Antibody Fv designs against a DUF2188 domain-containing protein

Target, DUF2188 domain-containing protein: MSPRKTHHVAPDSQGGWNVKRGGAERVSKHFDTKKDAVDYGRQVSNNQNSELIIHGKDGRIQQSDSHGNDPCPPKDKNK

Starting Fv, with VH and VL each numbered sequentially: VH: EVQLVESGGGLVQPGGSLRLSCAASGYTFSLYHIHWVRQAPGKGLEWIGGITLSSGSTIFSPKFKGRFTISADTSKNTAYLQMNSLRAEDTAVYYCARSFGTEPFRYWGQGTLVTVSS VL: DIQMTQSPSSLSASVGDRVTITCRASSSIRYHFLHWYQQKPGKAPKLLIYSASSLQSGVPSRFSGSRSGTDFTLTISSLQPEDFATYYCQQLNNDGTFGQGTKVEIK

Predicted complex (target, then binder):
Amino acid sequence: MSPRKTHHVAPDSQGGWNVKRGGAERVSKHFDTKKDAVDYGRQVSNNQNSELIIHGKDGRIQQSDSHGNDPCPPKDKNK
Amino acid sequence: EVQLVESGGGLVQPGGSLRLSCAASGYTFSLYHIHWVRQAPGKGLEWIGGITLSSGSTIFSPKFKGRFTISADTSKNTAYLQMNSLRAEDTAVYYCARSFGTEPFRYWGQGTLVTVSS
Amino acid sequence: DIQMTQSPSSLSASVGDRVTITCRASSSIRYHFLHWYQQKPGKAPKLLIYSASSLQSGVPSRFSGSRSGTDFTLTISSLQPEDFATYYCQQLNNDGTFGQGTKVEIK
Repeated sequence: MSPRKTHHVAPDSQGGWNVKRGGAERVSKHFDTKKDAVDYGRQVSNNQNSELIIHGKDGRIQQSDSHGNDPCPPKDKNK
Repeated sequence: EVQLVESGGGLVQPGGSLRLSCAASGYTFSLYHIHWVRQAPGKGLEWIGGITLSSGSTIFSPKFKGRFTISADTSKNTAYLQMNSLRAEDTAVYYCARSFGTEPFRYWGQGTLVTVSS
Repeated sequence: DIQMTQSPSSLSASVGDRVTITCRASSSIRYHFLHWYQQKPGKAPKLLIYSASSLQSGVPSRFSGSRSGTDFTLTISSLQPEDFATYYCQQLNNDGTFGQGTKVEIK
């Protein structure tokens, strides 16, 4: 059984942005800006060798970053 | 404990409308997404669409866009599926399920049956 | 839009057999997007495998998942009588597209 290692940057319904570990029920950390949440999320996901999943303001997934650990990654959609 | 309970199913005539409810409990409703999935008798699972509770934004399978709408009332921890212009082929068990981003549907309701028949 | 093509549509196998079910994505997807569910008659689906290969808590270790390119595989190493069910793969990104299902019948 391998533990699930993702981190999400997602909007909060009451404003700001949350960083949440995949599978966790609670938010790890809250930020006022998306930039700060993404900066924190990149740092945590790099440190834990995990994927960072970035949501847009509408809550939809806009970006995922495996940090090179997906054995068969799709092409980057943001050119 | 996380629970999802669908309700509102029943018998309806072709051309009719029906609103299904998905009552959620045991977690912070606004942090997650609710999806609707149906299953016609003897058939496979068919994803209808979902709603992101942090924003109210919805996404639909192209097959269902236009006749079905998804909404939620966060004060009641409830998501809704509004179905209009119902046809016989809409006869199915309708499930709601919780997700977050790419995380799987770990929690499902028990389903509610909708029968569209004269 | 990503299509998930599942094969076979059905199979019959004996208790103790190794069973393999394949789900092919129409284009490359990340493994975090692919999940497997078991559904028994009259019941809601139940999560088995998430993120292609991670075993859900409480699921027996005879179930496993793997990926090779756009092909994802669910394996039951030694089929048990309680494994009679229909199995579905799902791609979950913004959409929640399911494969067509594979019915496993015990011989």

Every structure and outcome here came from computation, not from an assay.

1. The first candidate was VH T102W/VL R30N. VH Thr102 grazed the target's His8 and Ile61, while VL Arg30 formed salt bridges with its Glu51 and Asp70. Due to these changes, the predicted interaction was severely undermined. No reliable pose emerged, so tryptophan's bulk and the missing charge both remained suspects.

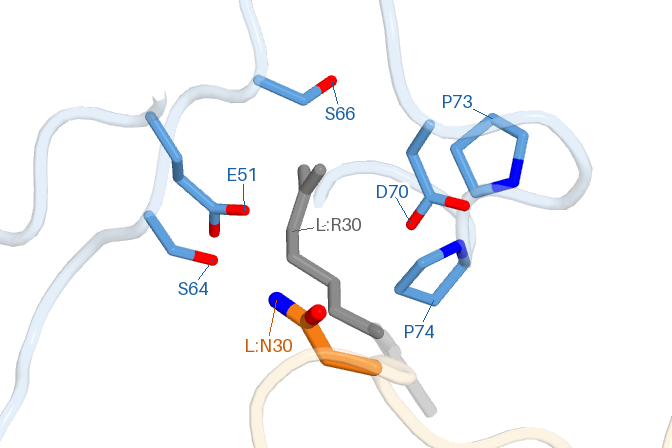
VL R30N near target Glu51, Ser64 and Asp70, overlaid on the parent's pose, with the old side chain gray, the new orange and target residues blue. Dashes in these pictures mark polar contacts in a single prediction; some don't hold up in repeat predictions, and the text doesn't count them.

2. In VH H33V/VL N94Y, the old VH histidine brushed target His55 and Gly59; the VL asparagine, in CDR-L3, lay against target Arg60 and hydrogen-bonded to the Ile61 backbone. The pair seemed to diminish predicted affinity greatly. The complex could not be placed with confidence, but tyrosine may have been too large to replace that bond.

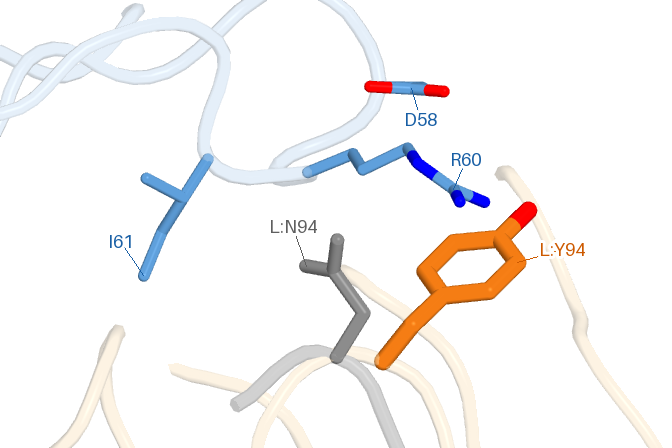
VL N94Y beside target Asp58, Arg60 and Ile61.

3. VL S28N/S51T replaced a CDR-L1 serine resting on target Pro74 and a CDR-L2 serine with no steady contact. Next to the parent sequence, this candidate was predicted to bind about equally well, and it was not kept. VL Asn28 skimmed target Cys72 and VL Thr51 stayed unengaged. VL Tyr31 gained hydrogen bonds to target Arg4 and Glu51, without evident benefit.

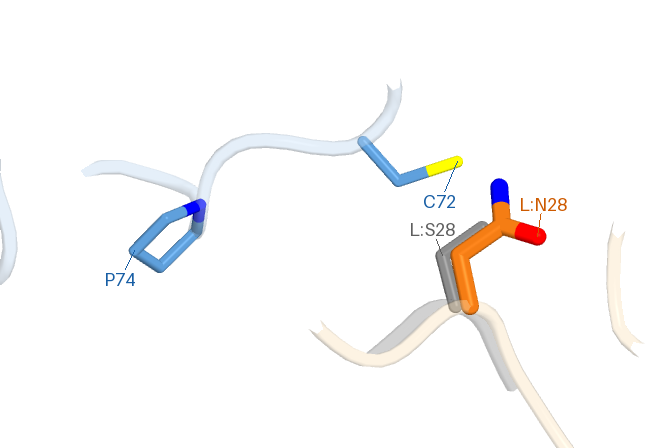
VL S28N with target Cys72 and Pro74.

4. Next came VH S54V/VL Y31F. VH Ser54, in CDR-H2, touched target Ser13, and VL Tyr31 leaned on target Asp70. After these changes, the binder showed a large gain in predicted affinity and became the parent sequence. VH Val54 reached target Pro11 as well, VL Phe31 met target Arg4, and VH Thr52 and Glu103 gained hydrogen bonds. Valine against a proline ring plausibly added nonpolar contact, though neither change was tried alone.

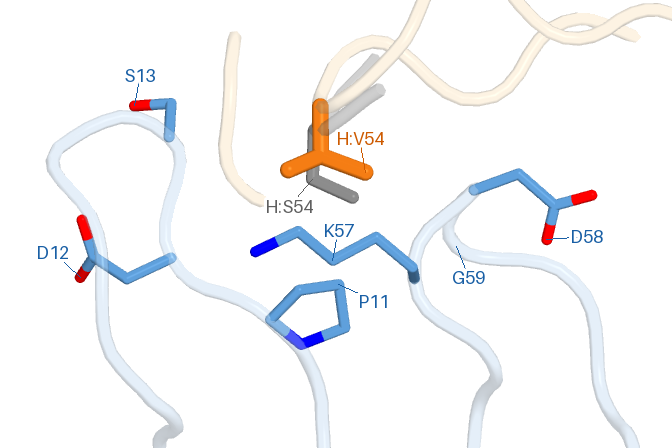
VH S54V near target Pro11, Asp12 and Ser13.

5. VH R98N/G101Q altered CDR-H3, where Arg98 formed a salt bridge with target Glu25 and Gly101 lay just within reach of target His8, His55 and Ile61. In this mutant, predicted binding was greatly diminished. There was no dependable pose to inspect. Asparagine could not supply the charge, and glutamine may have crowded a spot suited to glycine.

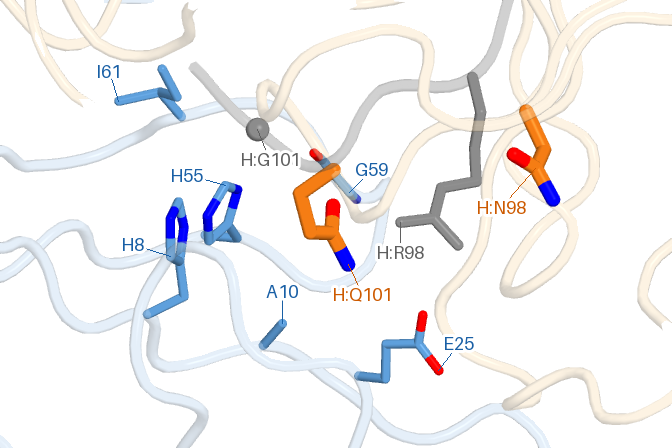
VH R98N/G101Q among target His8, Glu25, His55 and Ile61.

6. VL R30N/N93S removed the arginine that now paired with target Glu51 and contacted Ser64 and Ser66, along with an asparagine at the edge of target Ile61. Under these changes, the modelled interaction was essentially undisturbed, and the parent sequence stayed. VL Asn30 hydrogen-bonded to target Glu51, and VL Ser93 remained marginal. The charge thus looked dispensable, pointing toward the tryptophan in candidate 1, although that had a different parent.

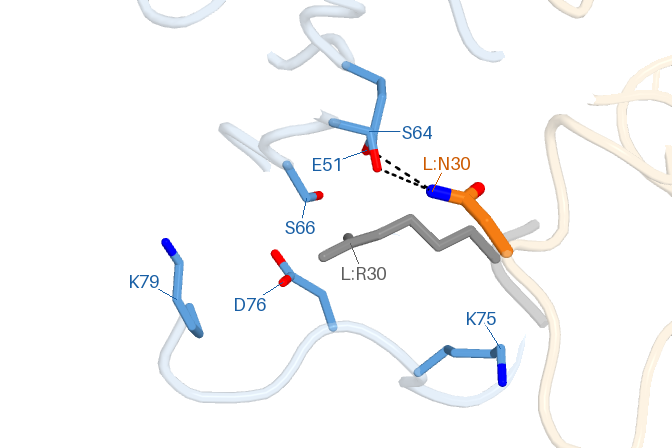
VL R30N near target Glu51, Ser64 and Ser66.

7. VH Y32F/VL N93S paired the same peripheral VL change with one in CDR-H1, where Tyr32 lay against target Lys20 and hydrogen-bonded to Glu25. The combination seemed to enhance predicted affinity and was carried forward. VH Phe32 gave up the hydrogen bonding but nestled against both target residues, while VL Ser93 still hardly reached Ile61. The ring, lying along the carbon stretches of these charged side chains, probably mattered more than the hydroxyl.

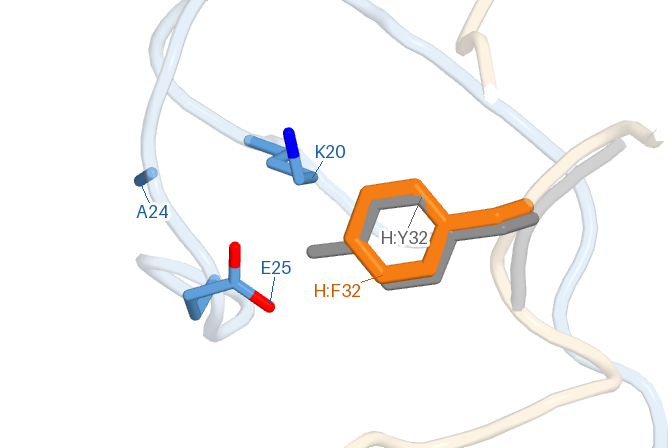
VH Y32F with target Lys20, Ala24 and Glu25.

8. The next candidate was VL R30Q/S54F. VL Arg30 still held target Glu51, Ser64 and Ser66; VL Ser54, in CDR-L2, touched target Pro3 and bonded to the Arg4 backbone. Compared with the parent sequence, this variant was predicted to bind better, and it took over as parent. VL Gln30 hydrogen-bonded to target Ser64 and the Asp70 backbone and touched Cys72. VL Phe54 spread over target Pro3, Arg4 and Lys5, while VL Phe31 shifted to target Met1 and Ser2. Either the neutral hydrogen bonds or the broader cover of the target's N-terminus could have helped.

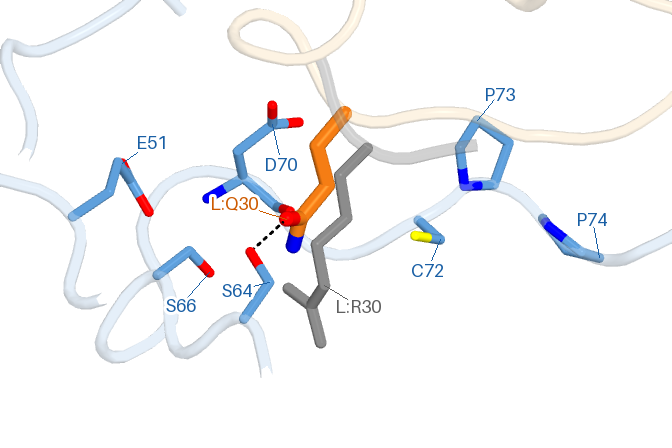
VL R30Q near target Glu51, Ser64, Asp70 and Cys72.

9. VL Y50I/N94F replaced a framework tyrosine bonded to target Lys5 and the asparagine bonded to the target's Ile61 backbone. After these changes, predicted affinity fell far below that of the parent sequence. VL Ile50 made no lasting contact, and VL Phe94 kept only target Arg60. VH Ser57 and Thr58 also lost their bonds to that arginine. Neither new side chain could hydrogen-bond, which likely loosened both sites.

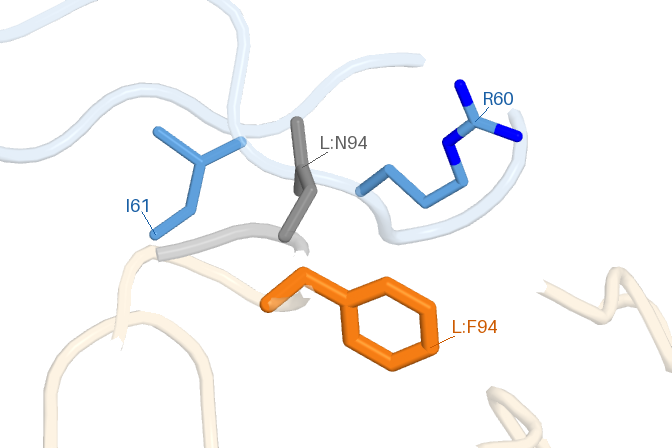
VL N94F beside target Arg60 and Ile61.

10. In VH S57R/VL S28D, the old VH serine touched target Asp58 and bonded to Arg60, and the old VL serine rested on target Cys72. For this mutant, predicted binding was diminished. VH Arg57 gained a salt bridge to target Asp58 but sat close to the like-charged Arg60, which lost its bond to the VH Thr58 backbone. VL Asp28 disengaged. Repulsion and lost contacts may have outweighed the new ion pair.

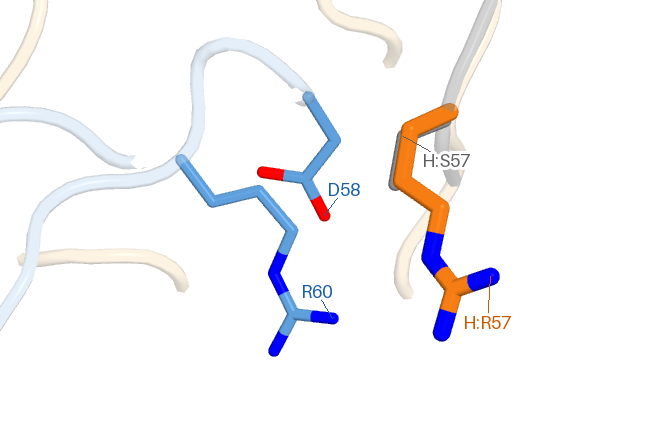
VH S57R with target Asp58 and Arg60.

11. VH E103D/VL N94P shortened a CDR-H3 glutamate that bonded to target Thr6 and the Gly23 backbone, and again replaced the asparagine at target Arg60 and Ile61. Due to this pair, the modelled interaction was badly undermined. VH Asp103 kept target Gly22 and Gly23 but missed Thr6, presumably for lack of reach. VL Pro94, with no hydrogen-bond donor, only grazed target Ile61.

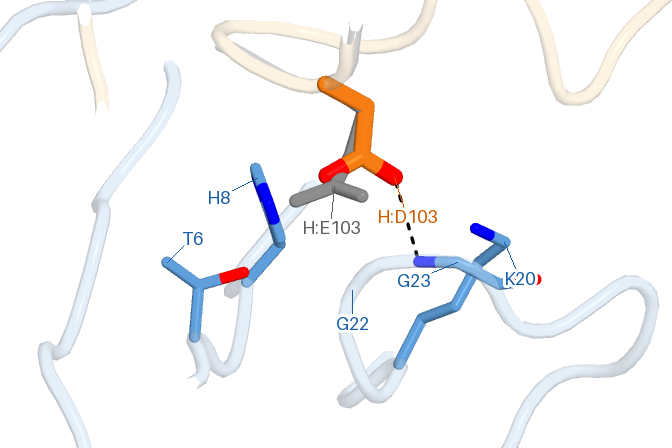
VH E103D near target Thr6, Gly22 and Gly23.

12. VH F32G/VL N94G stripped away the ring lying on target Lys20 and Glu25 and the amide at target Arg60 and Ile61. This seemed to reduce predicted affinity drastically. No trustworthy pose remained, and the glycines may have both emptied contact sites and loosened their loops.

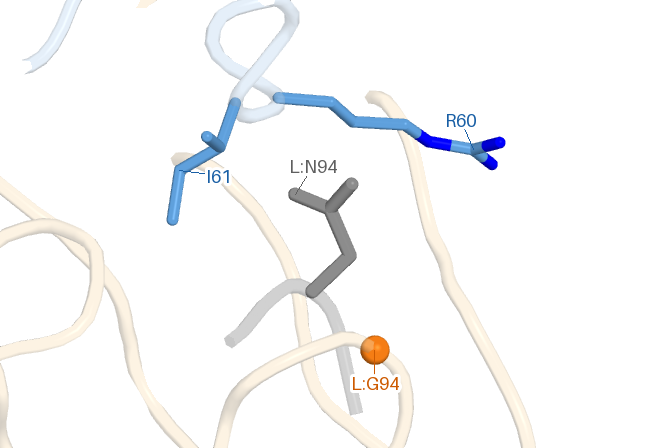
VL N94G near target Arg60 and Ile61, overlaid on the parent's pose.

13. VL Q30S/S93N shortened the glutamine spanning target Ser64, Asp70 and Cys72, and restored asparagine where serine skirted target Ile61. Next to the parent sequence, the variant was predicted to bind worse. VL Ser30 only brushed target Ser66, and VL Asn93 stayed peripheral. VL His32 lost target Ile53 and Ser64, and VL Arg67 lost its salt bridge to target Asp70. Serine was probably too short to support this network.

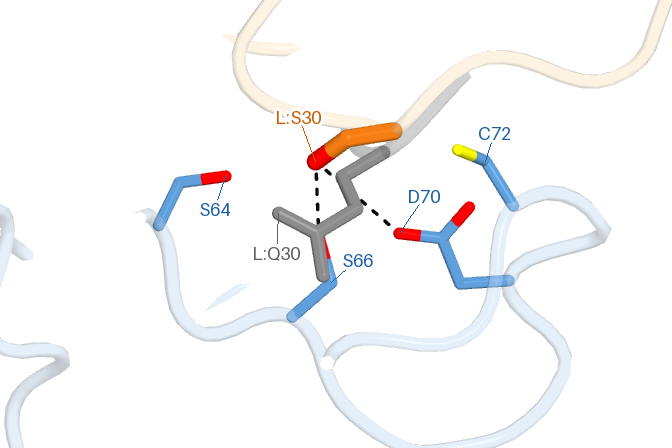
VL Q30S with target Ser64, Ser66, Asp70 and Cys72.

14. VH F32P/F100Q replaced the ring on target Lys20 and Glu25 and the CDR-H3 ring that covered target His8, Ala10, Lys20 and His55. After these changes, the binder showed a large loss in predicted affinity. No convincing pose was found, but neither proline nor glutamine seemed likely to provide a comparable flat, nonpolar surface.

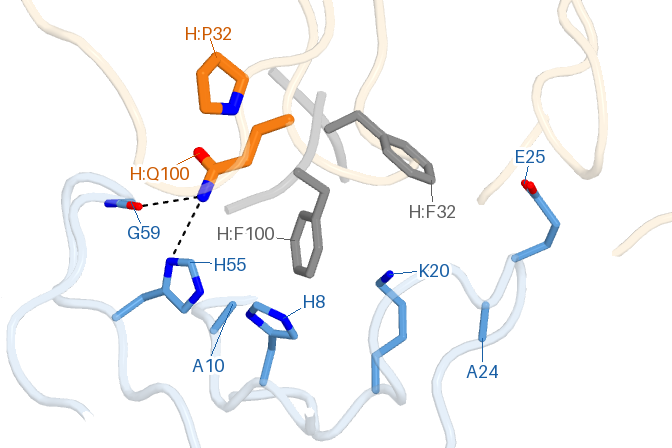
VH F32P/F100Q among target His8, Ala10, Lys20, Glu25 and His55.

15. VH L31S/S55N changed a CDR-H1 leucine against target Lys20 and Val27, and a CDR-H2 serine bonded to the target's Asp58 backbone. In this mutant, predicted binding was weakened. VH Ser31 lost steady contact, and VH Asn55 touched target Asp58 without the bond. VH Phe32 also lost target Lys20, suggesting that the leucine had helped organize that patch.

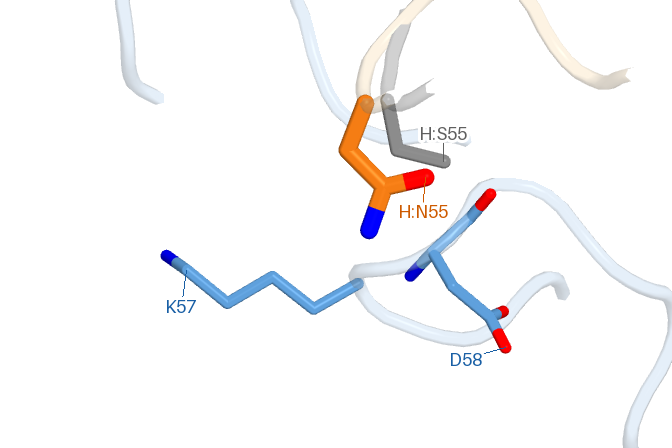
VH S55N beside target Lys57 and Asp58.

The best design overall was candidate 8, carrying VH Y32F/S54V and VL R30Q/Y31F/S54F/N93S. Its interface was modelled with confidence, and it was predicted to bind far better than the starting Fv.

Final sequence: VH: EVQLVESGGGLVQPGGSLRLSCAASGYTFSLFHIHWVRQAPGKGLEWIGGITLVSGSTIFSPKFKGRFTISADTSKNTAYLQMNSLRAEDTAVYYCARSFGTEPFRYWGQGTLVTVSS VL: DIQMTQSPSSLSASVGDRVTITCRASSSIQFHFLHWYQQKPGKAPKLLIYSASFLQSGVPSRFSGSRSGTDFTLTISSLQPEDFATYYCQQLSNDGTFGQGTKVEIK

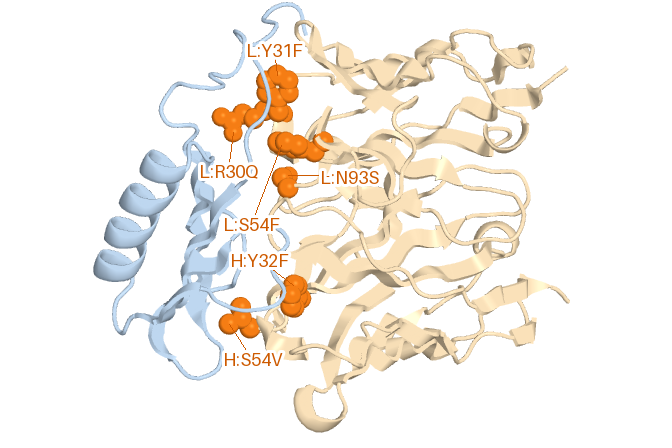
The final complex, with the target pale blue, the binder pale orange and side chains that differ from the start as orange spheres.

Since changes always came in pairs, the lesson for any one position remained an inference. The predictions favored nonpolar side chains at VH Leu31, Phe32 and Phe100, around target Lys20 and the strand bearing His8 and Ala10. They also favored VH Val54 by target Pro11, and VL Phe31 and Phe54 along the target's N-terminus.

Around these, the predictions favored polar groups of the right reach: VH Arg98 for target Glu25, VH Glu103 for target Thr6 and Gly23, VL Tyr50 for target Lys5, and small serines at VH 55 and 57 for target Asp58 and Arg60. VL 30 did not appear to need a charge, and glutamine there bridged target Ser64 and Asp70. VL Asn94 looked worth keeping for the target's Ile61 backbone, as every candidate that replaced it fared far worse.

The predictions argued against bulk at VH 101 and 102, a positive charge beside target Arg60, loss of the rings at VH 32 and 100, and shortening side chains that reached a hydrogen-bond partner.